User: The target is a thioesterase domain-containing protein, or one domain of it: MSEPLSEPGPLNQVAQDLGISRTSWGGGKASYALTVTKSHCNKGGVAFGGIHTVLLDMALGGSLVSTLTKSQWCATTSLTTSFISPAYVDETITAYGEVVKRGRNVAHLKGEIRTESGRVVATATGTWAIWEHKPASMG

The starting antibody Fv is: VH: QVQLLQSGAELVRPGSSVKISCKASGYTSTDHQFHWVKQRPGQGLEWIGQINTLRGTTHYNGNFRDKATLTADKSSSTAYMHLSSLTSEDSAVYFCARGYNNDLDLRYWGQGTLVTVSA VL: DIQMTQSPASLSVSVGETVTITCRASENLFDVLIWYQQKQGKSPQLLVYAATNLKDGVPSRFSGSGSGTQYSLKINSLQSEDFGSYYCQHFIGLKGTFGAGTKLEIK

Modelled complex:
């Protein structure tokens, strides 16, 4: 059996470019945050829905990865997001993800985004595929 | 290895200002955050704020909003903290710190810079 | 703002004893809770992240626990090198807040 992961891997470049920080990771849970700037906003002056989707994909996926061994891989197969309220410039939003159920090959995950005042910005559910070994084409 | 090297001790007069530096080495392009922490003699840790050098964003503890200004020079991997209108309450050791890969669990700490405000 | 109450403020204990240090928050921290150790005259060192995960190299006599608004750091069979100060921290809203600290002293 491959060893369990003890620490998360590095953030991908998209997350770094957006200014995302990992705030918690482990035990089937993960969280990631950013502070909304003008460059995150749509023409209406609120955070673009795609920003929320990136955060949620990371939080849900990160929660699953925290339960994997070093040889296991996963990938998003579905992510459904409901946008509840806008996020404004200078607000800090945090996506919280957790594993609902992990089967052998598929995991069910949930998450939400909150402001620091606790206001819910978005919610999500998703499914991830799990492989026991890294695909050879991935190096 | 990531290492954080801070500028040397400062002895300054009340009402003046000081600028402390923190230079990262062993840095990778994935690490863009510097945090600053104050510790008065015999007292606990106080988070001052953070700067993300890629995005230019800052966050401050409200108690330091009118005291500290955080800046950085990306080309030299150096963060700066400017402290203004110094009083004896500002005499402390000031640490810079970072997480790994933009994480907020601060695992890399500078050696600390002692600032002494004395008449 | 989320208030943090760390207790006790200080403890005098002997080597071999078991110690529990607590942090309470006014609101849910969602496991965004970190523990540090600071020895006299040194920079702080990370012990626990995400409430329960020991940093690699931290002795197993340390453990983090808790959820929601209450978190604990436990030190089993305390060793002489464990004396010093301990701090919890949260980062809700990307703003760090330390607990007031716990000073752990011999005897």
């Amino acid at each position: 059996m491959s060893e369990p992961l003890s620490e998360p891997g590095p953030l991908n470049q998209v997350a770094q470019d957006l200014g995302i920080s990992r705030t918690s990771w482990g035990g089937g849970k993960a969280s990631y945050a950013l502070t909304v700037t003008k460059s995150h906003c749509n023409k209406g002056g609120v955070a673009f829905g795609g920003i929320h989707t990136v955060l949620l994909d990371m939080a849900l996926g990160g929660s699953l990865v925290s339960t994997l061994t070093k040889s296991q891989w996963c990938a998003t197969t579905s992510l459904t997001t409901s946008f509840i309220s806008p996020a404004y410039v200078d607000e800090t939003i945090t996506a919280y993800g957790e594993v609902v159920k992990r089967g052998r090959n598929v995991a069910h995950l949930k998450g939400e985004i909150r402001t620091e005042s606790g206001r819910v910005v978005a919610t999500a559910t998703g499914t991830w595929a799990i492989w026991e070994h890294k695909p050879a084409s991935m190096g | 290895q990531v290492q954080l090297l801070q500028s040397g001790a400062e002895l300054v007069r009340p009402g003046s200002s000081v600028k402390i530096s923190c230079k990262a080495s062993g840095y990778t392009s994935t690490d863009h955050q510097f945090h600053w922490v104050k510790q008065r003699p015999g007292q606990g840790l106080e988070w001052i704020g953070q700067i993300n050098t890629l995005r230019g964003t800052t966050h401050y503890n409200g108690n330091f909003r009118d005291k500290a200004t955080l800046t950085a020079d990306k080309s030299s991997s150096t963060a700066y903290m400017h402290l203004s209108s110094l009083t004896s309450e500002d005499s402390a050791v000031y640490f810079c710190a970072r997480g790994y890969n933009n994480d907020l669990d601060l695992r890399y700490w500078g050696q600390g810079t002692l600032v002494t405000v004395s008449a | 703002d989320i208030q943090m109450t760390q207790s006790p403020a200080s403890l005098s204990v002997s080597v071999g004893e078991t110690v529990t240090i607590t942090c309470r928050a006014s609101e849910n921290l969602f496991d965004v809770l970190i523990w540090y150790q600071q020895k006299q005259g040194k920079s702080p060192q990370l012990l626990v992240y995400a409430a329960t995960n020991l940093k690699d190299g931290v002795p197993s006599r340390f453990s983090g626990s808790g959820s929601g608004t209450q978190y604990s750091l436990k030190i089993n069979s305390l060793q002489s090198e464990d004396f010093g100060s301990y701090y919890c921290q949260h980062f809700i809203g990307l703003k760090g807040t330390f607990g007031a600290g716990t000073k752990l002293e011999i005897k």

How does it sit?

Reply: Every structure and outcome here is a computed prediction, not a laboratory measurement. H: and L: mark the antibody's heavy and light chains, numbered sequentially along each.

CDR-H3 lies against the target's strand at Ser21 and Arg22, and the light chain follows that strand to Trp25. CDR-H2 reaches target Asp17 to Gly19, while CDR-L3 rests on Ala33, Leu34 and Thr92. Salt bridges join H:Asp103 to target Arg22, H:Arg107 to Glu7, and L:Asp31 to Lys29.

User: Each round starts from the best design so far, the parent. Would H:Asp103 to Thr, in CDR-H3, strengthen the grip?

Reply: Yes, predicted binding strengthens, and this becomes the parent. Thr gives up the salt bridge but still packs against target Arg22. H:Asn101 gains a backbone hydrogen bond to that arginine, and H:His32 bonds to target Gln16. The loop's fit may matter more than the charge pair.

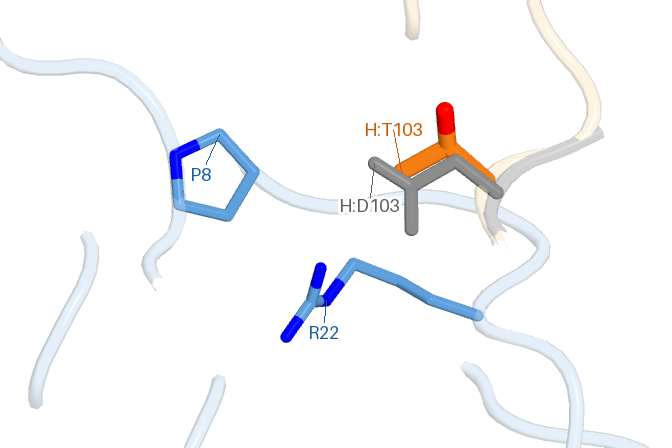
H:Asp103 to Thr near target Pro8 and Arg22, with the old side chain gray, the new one orange and target residues blue. In every panel, a dashed line is a polar contact in that particular model; only those that persist from model to model count as bonds in the text.

User: How does H:Tyr100 to Trp, in the same loop, look?

Reply: Unremarkable, with predicted binding about unchanged, so the parent stays. Tyr only grazes target Glu7 and Pro8, and Trp grazes just Pro8. The larger ring seems to find little to cover.

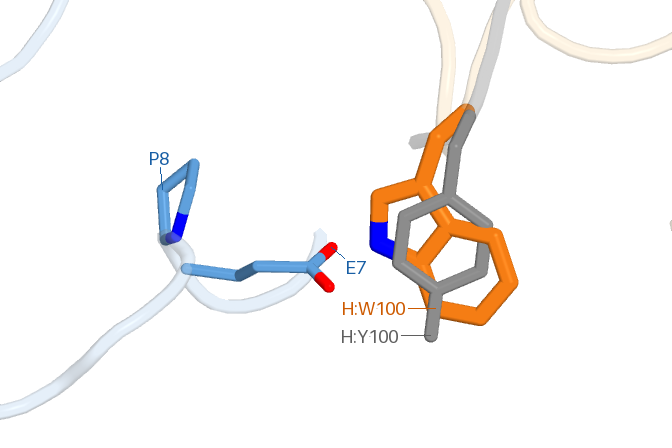
H:Tyr100 to Trp near target Glu7 and Pro8.

User: If the parent acquires L:Ile92 to Tyr in CDR-L3, which way does binding move?

Reply: Probably nowhere; the prediction stays flat and Ile remains. Ile hardly reaches target Tyr96, whereas Tyr packs against Glu116 and hydrogen-bonds to its backbone. However, the light chain loses hydrogen bonds to target Ser24 and Trp25, which may cancel the gain.

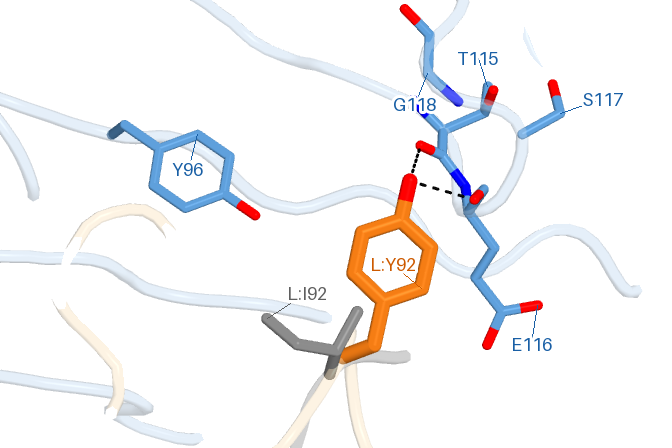
L:Ile92 to Tyr near target Tyr96 and Glu116.

User: Is L:Asn53 to Val, in CDR-L2, a neutral change?

Reply: No, it is predicted to be beneficial and is carried forward. Asn hydrogen-bonds to the backbone of target Trp25, while Val packs against Gly26. Glycine leaves the backbone exposed, which plausibly suits a compact nonpolar neighbor. H:His59 also gains packing on target Thr35, and L:Ile92 on Glu116.

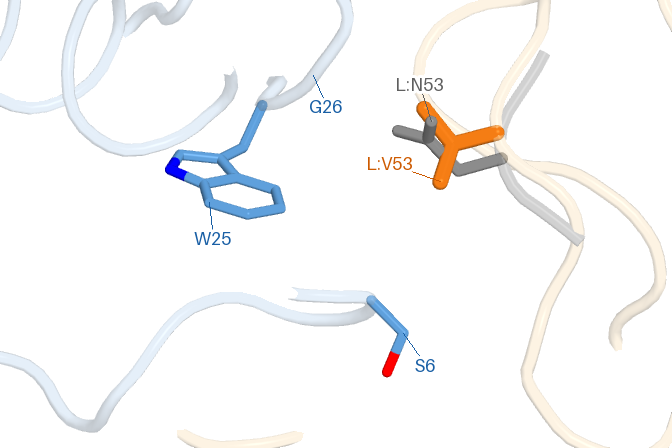
L:Asn53 to Val near target Trp25 and Gly26.

User: Would taking L:Val53 to Tyr tighten the hold?

Reply: No, the modelled grip weakens, so Val stays. Tyr also lies against target Gly26, but the packing just gained at Thr35 and Glu116 disappears, and L:Ala50 leaves Trp25. The bulky ring may shift how the antibody sits.

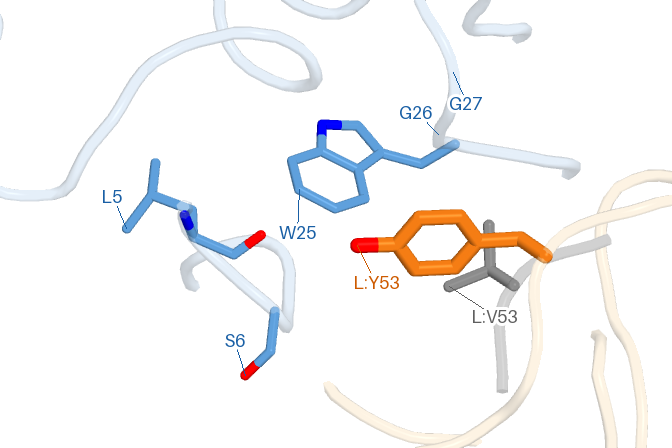
L:Val53 to Tyr near target Trp25, Gly26 and Gly27.

User: How does nearby L:Ala50 to His look?

Reply: Poor; predicted binding deteriorates, and Ala is retained. Ala rests on target Trp25. His spreads across Ser24, Trp25, Gly26 and Lys29, hydrogen-bonding to Ser24 and the Gly26 backbone, while L:Val32 loses target Thr23. Crowding, or the cost of burying a polar ring, could outweigh the added contacts.

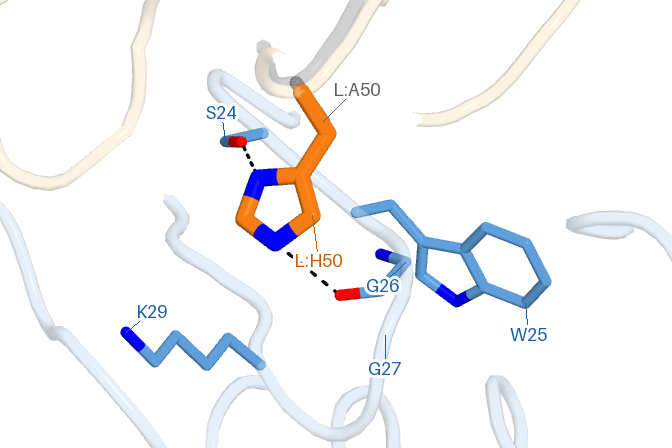
L:Ala50 to His near target Ser24, Trp25, Gly26 and Lys29.

User: Suppose the parent takes L:Leu94 to Gln in CDR-L3. Where does binding go?

Reply: Downward, by the prediction, so Leu stays. Leu packs against target Ala33 and Thr92, whereas Gln only brushes these and their neighbors. The patch appears to prefer a branched hydrocarbon to an amide with no steady partner.

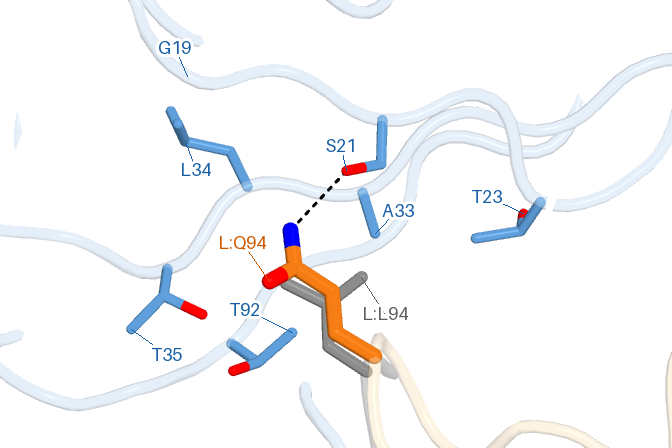
L:Leu94 to Gln near target Ala33, Leu34 and Thr92.

User: Is the mutation L:Ile92 to Arg neutral?

Reply: No, computed binding improves, making this the parent. Ile by now packs against target Glu116; Arg keeps that contact and adds a hydrogen bond to its backbone. Tyr makes the same bond without benefit, though in an earlier parent, so positive charge near the glutamate may be the difference, even without a salt bridge. H:Thr103 also gains a hydrogen bond to target Arg22.

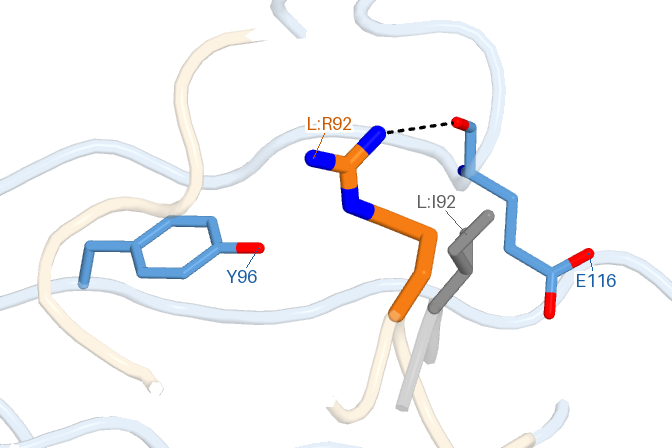
L:Ile92 to Arg near target Tyr96 and Glu116.

User: Would H:Arg55 to Met, in CDR-H2, strengthen binding?

Reply: No, predicted binding stays roughly where it is, and so does the parent. Arg bonds to the backbone of target Asp17 and lies across Leu18 and Gly19. Met keeps only the Gly19 contact, suggesting the others add little.

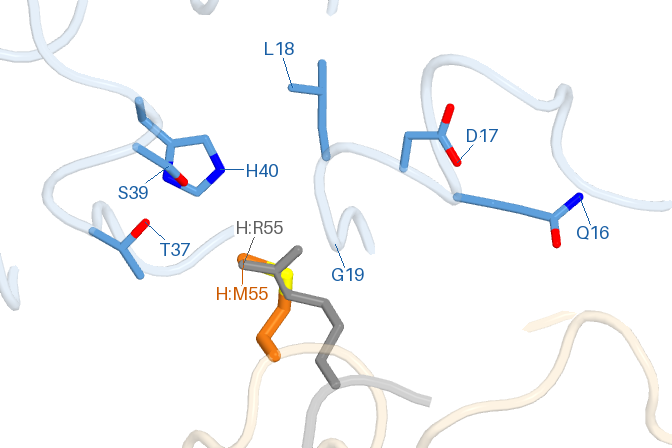
H:Arg55 to Met near target Asp17, Leu18 and Gly19.

User: How does H:Asn102 to Leu in CDR-H3 look, together with the framework mutation L:Tyr49 to Trp?

Reply: Unfavorable; modelled binding declines, and neither is kept. Like Asn, Leu touches target Leu11 and pairs backbones with Arg22. It also reaches Gln16, which loses its hydrogen bond to H:His32. Trp keeps Tyr's packing on target Trp25 and adds Pro8, but drops the hydrogen bond to the Ser6 backbone. Either mutation, or both, could be responsible.

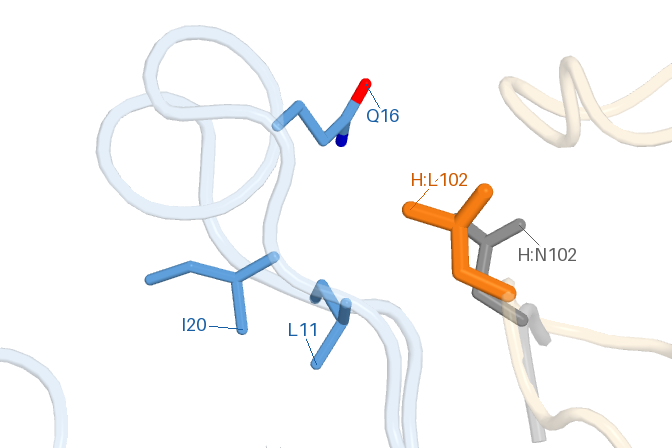
H:Asn102 to Leu near target Leu11, Gln16 and Ile20.

User: If the parent acquires H:Asn102 to Gly and H:Thr103 to Ser, which way does binding move?

Reply: Upward, the prediction says, and both are carried forward. Gly gives up target Leu11 but preserves the backbone bond with Arg22, and Ser bonds and packs there as Thr does. L:Asp31 regains a backbone bond to target Ser24, and L:Ala50 returns to Trp25. Smaller residues may let the loop settle along the strand, though neither can be credited alone.

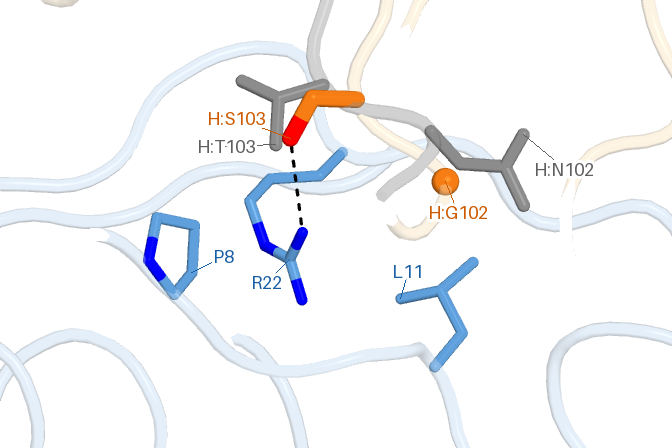
H:Asn102 to Gly and H:Thr103 to Ser near target Pro8, Leu11 and Arg22.

User: Is the neighboring H:Asn101 to Gln neutral?

Reply: Yes, essentially neutral in the prediction, so Asn remains. Gln loses the hydrogen bond to the target's Pro8 backbone, but keeps the packing on Gly9 and Pro10 and the backbone bond to Arg22. Those shared contacts may matter more.

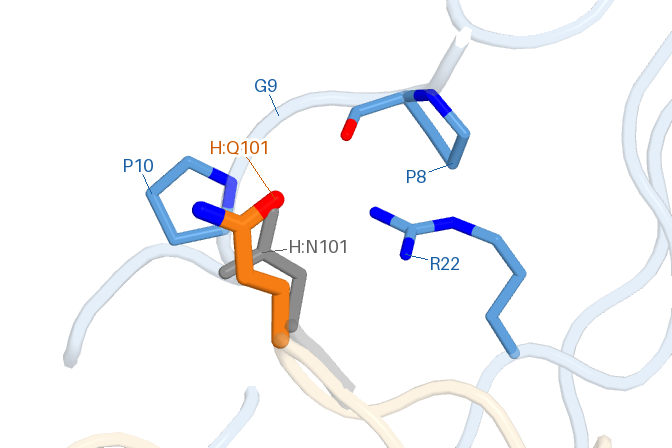
H:Asn101 to Gln near target Pro8, Gly9, Pro10 and Arg22.

User: Would H:His32 to Ser, in CDR-H1, improve the grip?

Reply: No, expected binding is about the same, and His stays. His packs against and hydrogen-bonds to target Gln16, while Ser makes no lasting contact. That interaction therefore seems dispensable.

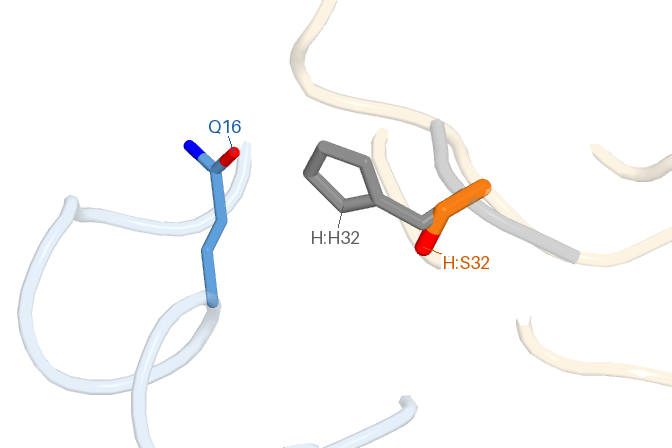
H:His32 to Ser near target Gln16.

User: How does H:Arg55 to Ala look?

Reply: Much like the parent in predicted binding, so Arg is retained. Here Arg bonds to target Thr37, Ser39 and the Asp17 backbone and covers Leu18 and Gly19; Ala merely skims Gly19. As with Met, losing these contacts costs little, perhaps because water can satisfy the same polar groups.

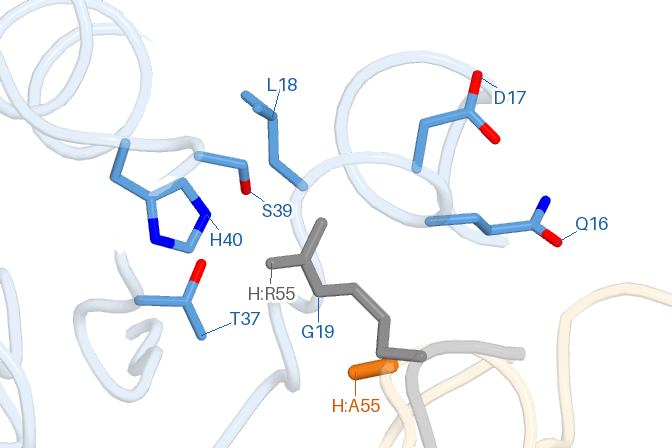
H:Arg55 to Ala near target Asp17, Gly19, Thr37 and Ser39.

User: Which design comes out best overall?

Reply: The one combining H:Asn102 to Gly, H:Asp103 to Ser (by way of Thr), L:Asn53 to Val and L:Ile92 to Arg. It is predicted to bind far better than the start, with a confidently modelled interface.

Its sequence is: VH: QVQLLQSGAELVRPGSSVKISCKASGYTSTDHQFHWVKQRPGQGLEWIGQINTLRGTTHYNGNFRDKATLTADKSSSTAYMHLSSLTSEDSAVYFCARGYNGSLDLRYWGQGTLVTVSA VL: DIQMTQSPASLSVSVGETVTITCRASENLFDVLIWYQQKQGKSPQLLVYAATVLKDGVPSRFSGSGSGTQYSLKINSLQSEDFGSYYCQHFRGLKGTFGAGTKLEIK

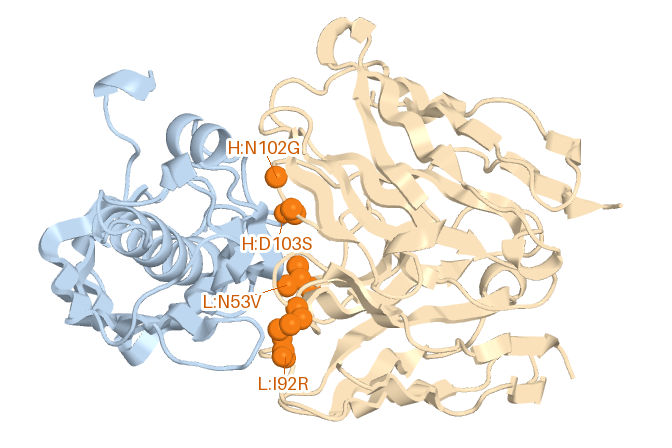
The whole final complex, target pale blue and binder pale orange, with side chains that differ from the start as orange spheres.

User: What does this target want from a binder?

Reply: The predictions favor a close fit along the target's strand from Ser21 to Gly26. In CDR-H3, that means backbone bonds to Arg22, with small, uncharged residues at H:102 and H:103. On the light chain, they favor compact L:Ala50 and L:Val53 against Trp25 and Gly26, hydrophobic L:Leu94 on Ala33 and Thr92, and positively charged L:Arg92 beside Glu116. The salt bridges from H:Arg107 to target Glu7 and L:Asp31 to Lys29 persist, though no round tests them.

H:32, H:55, H:100 and H:101 tolerate the substitutions tried, with no predicted gain. The predictions argue against bulky rings at L:50 and L:53, a polar amide at L:94, and combining H:Leu102 with L:Trp49.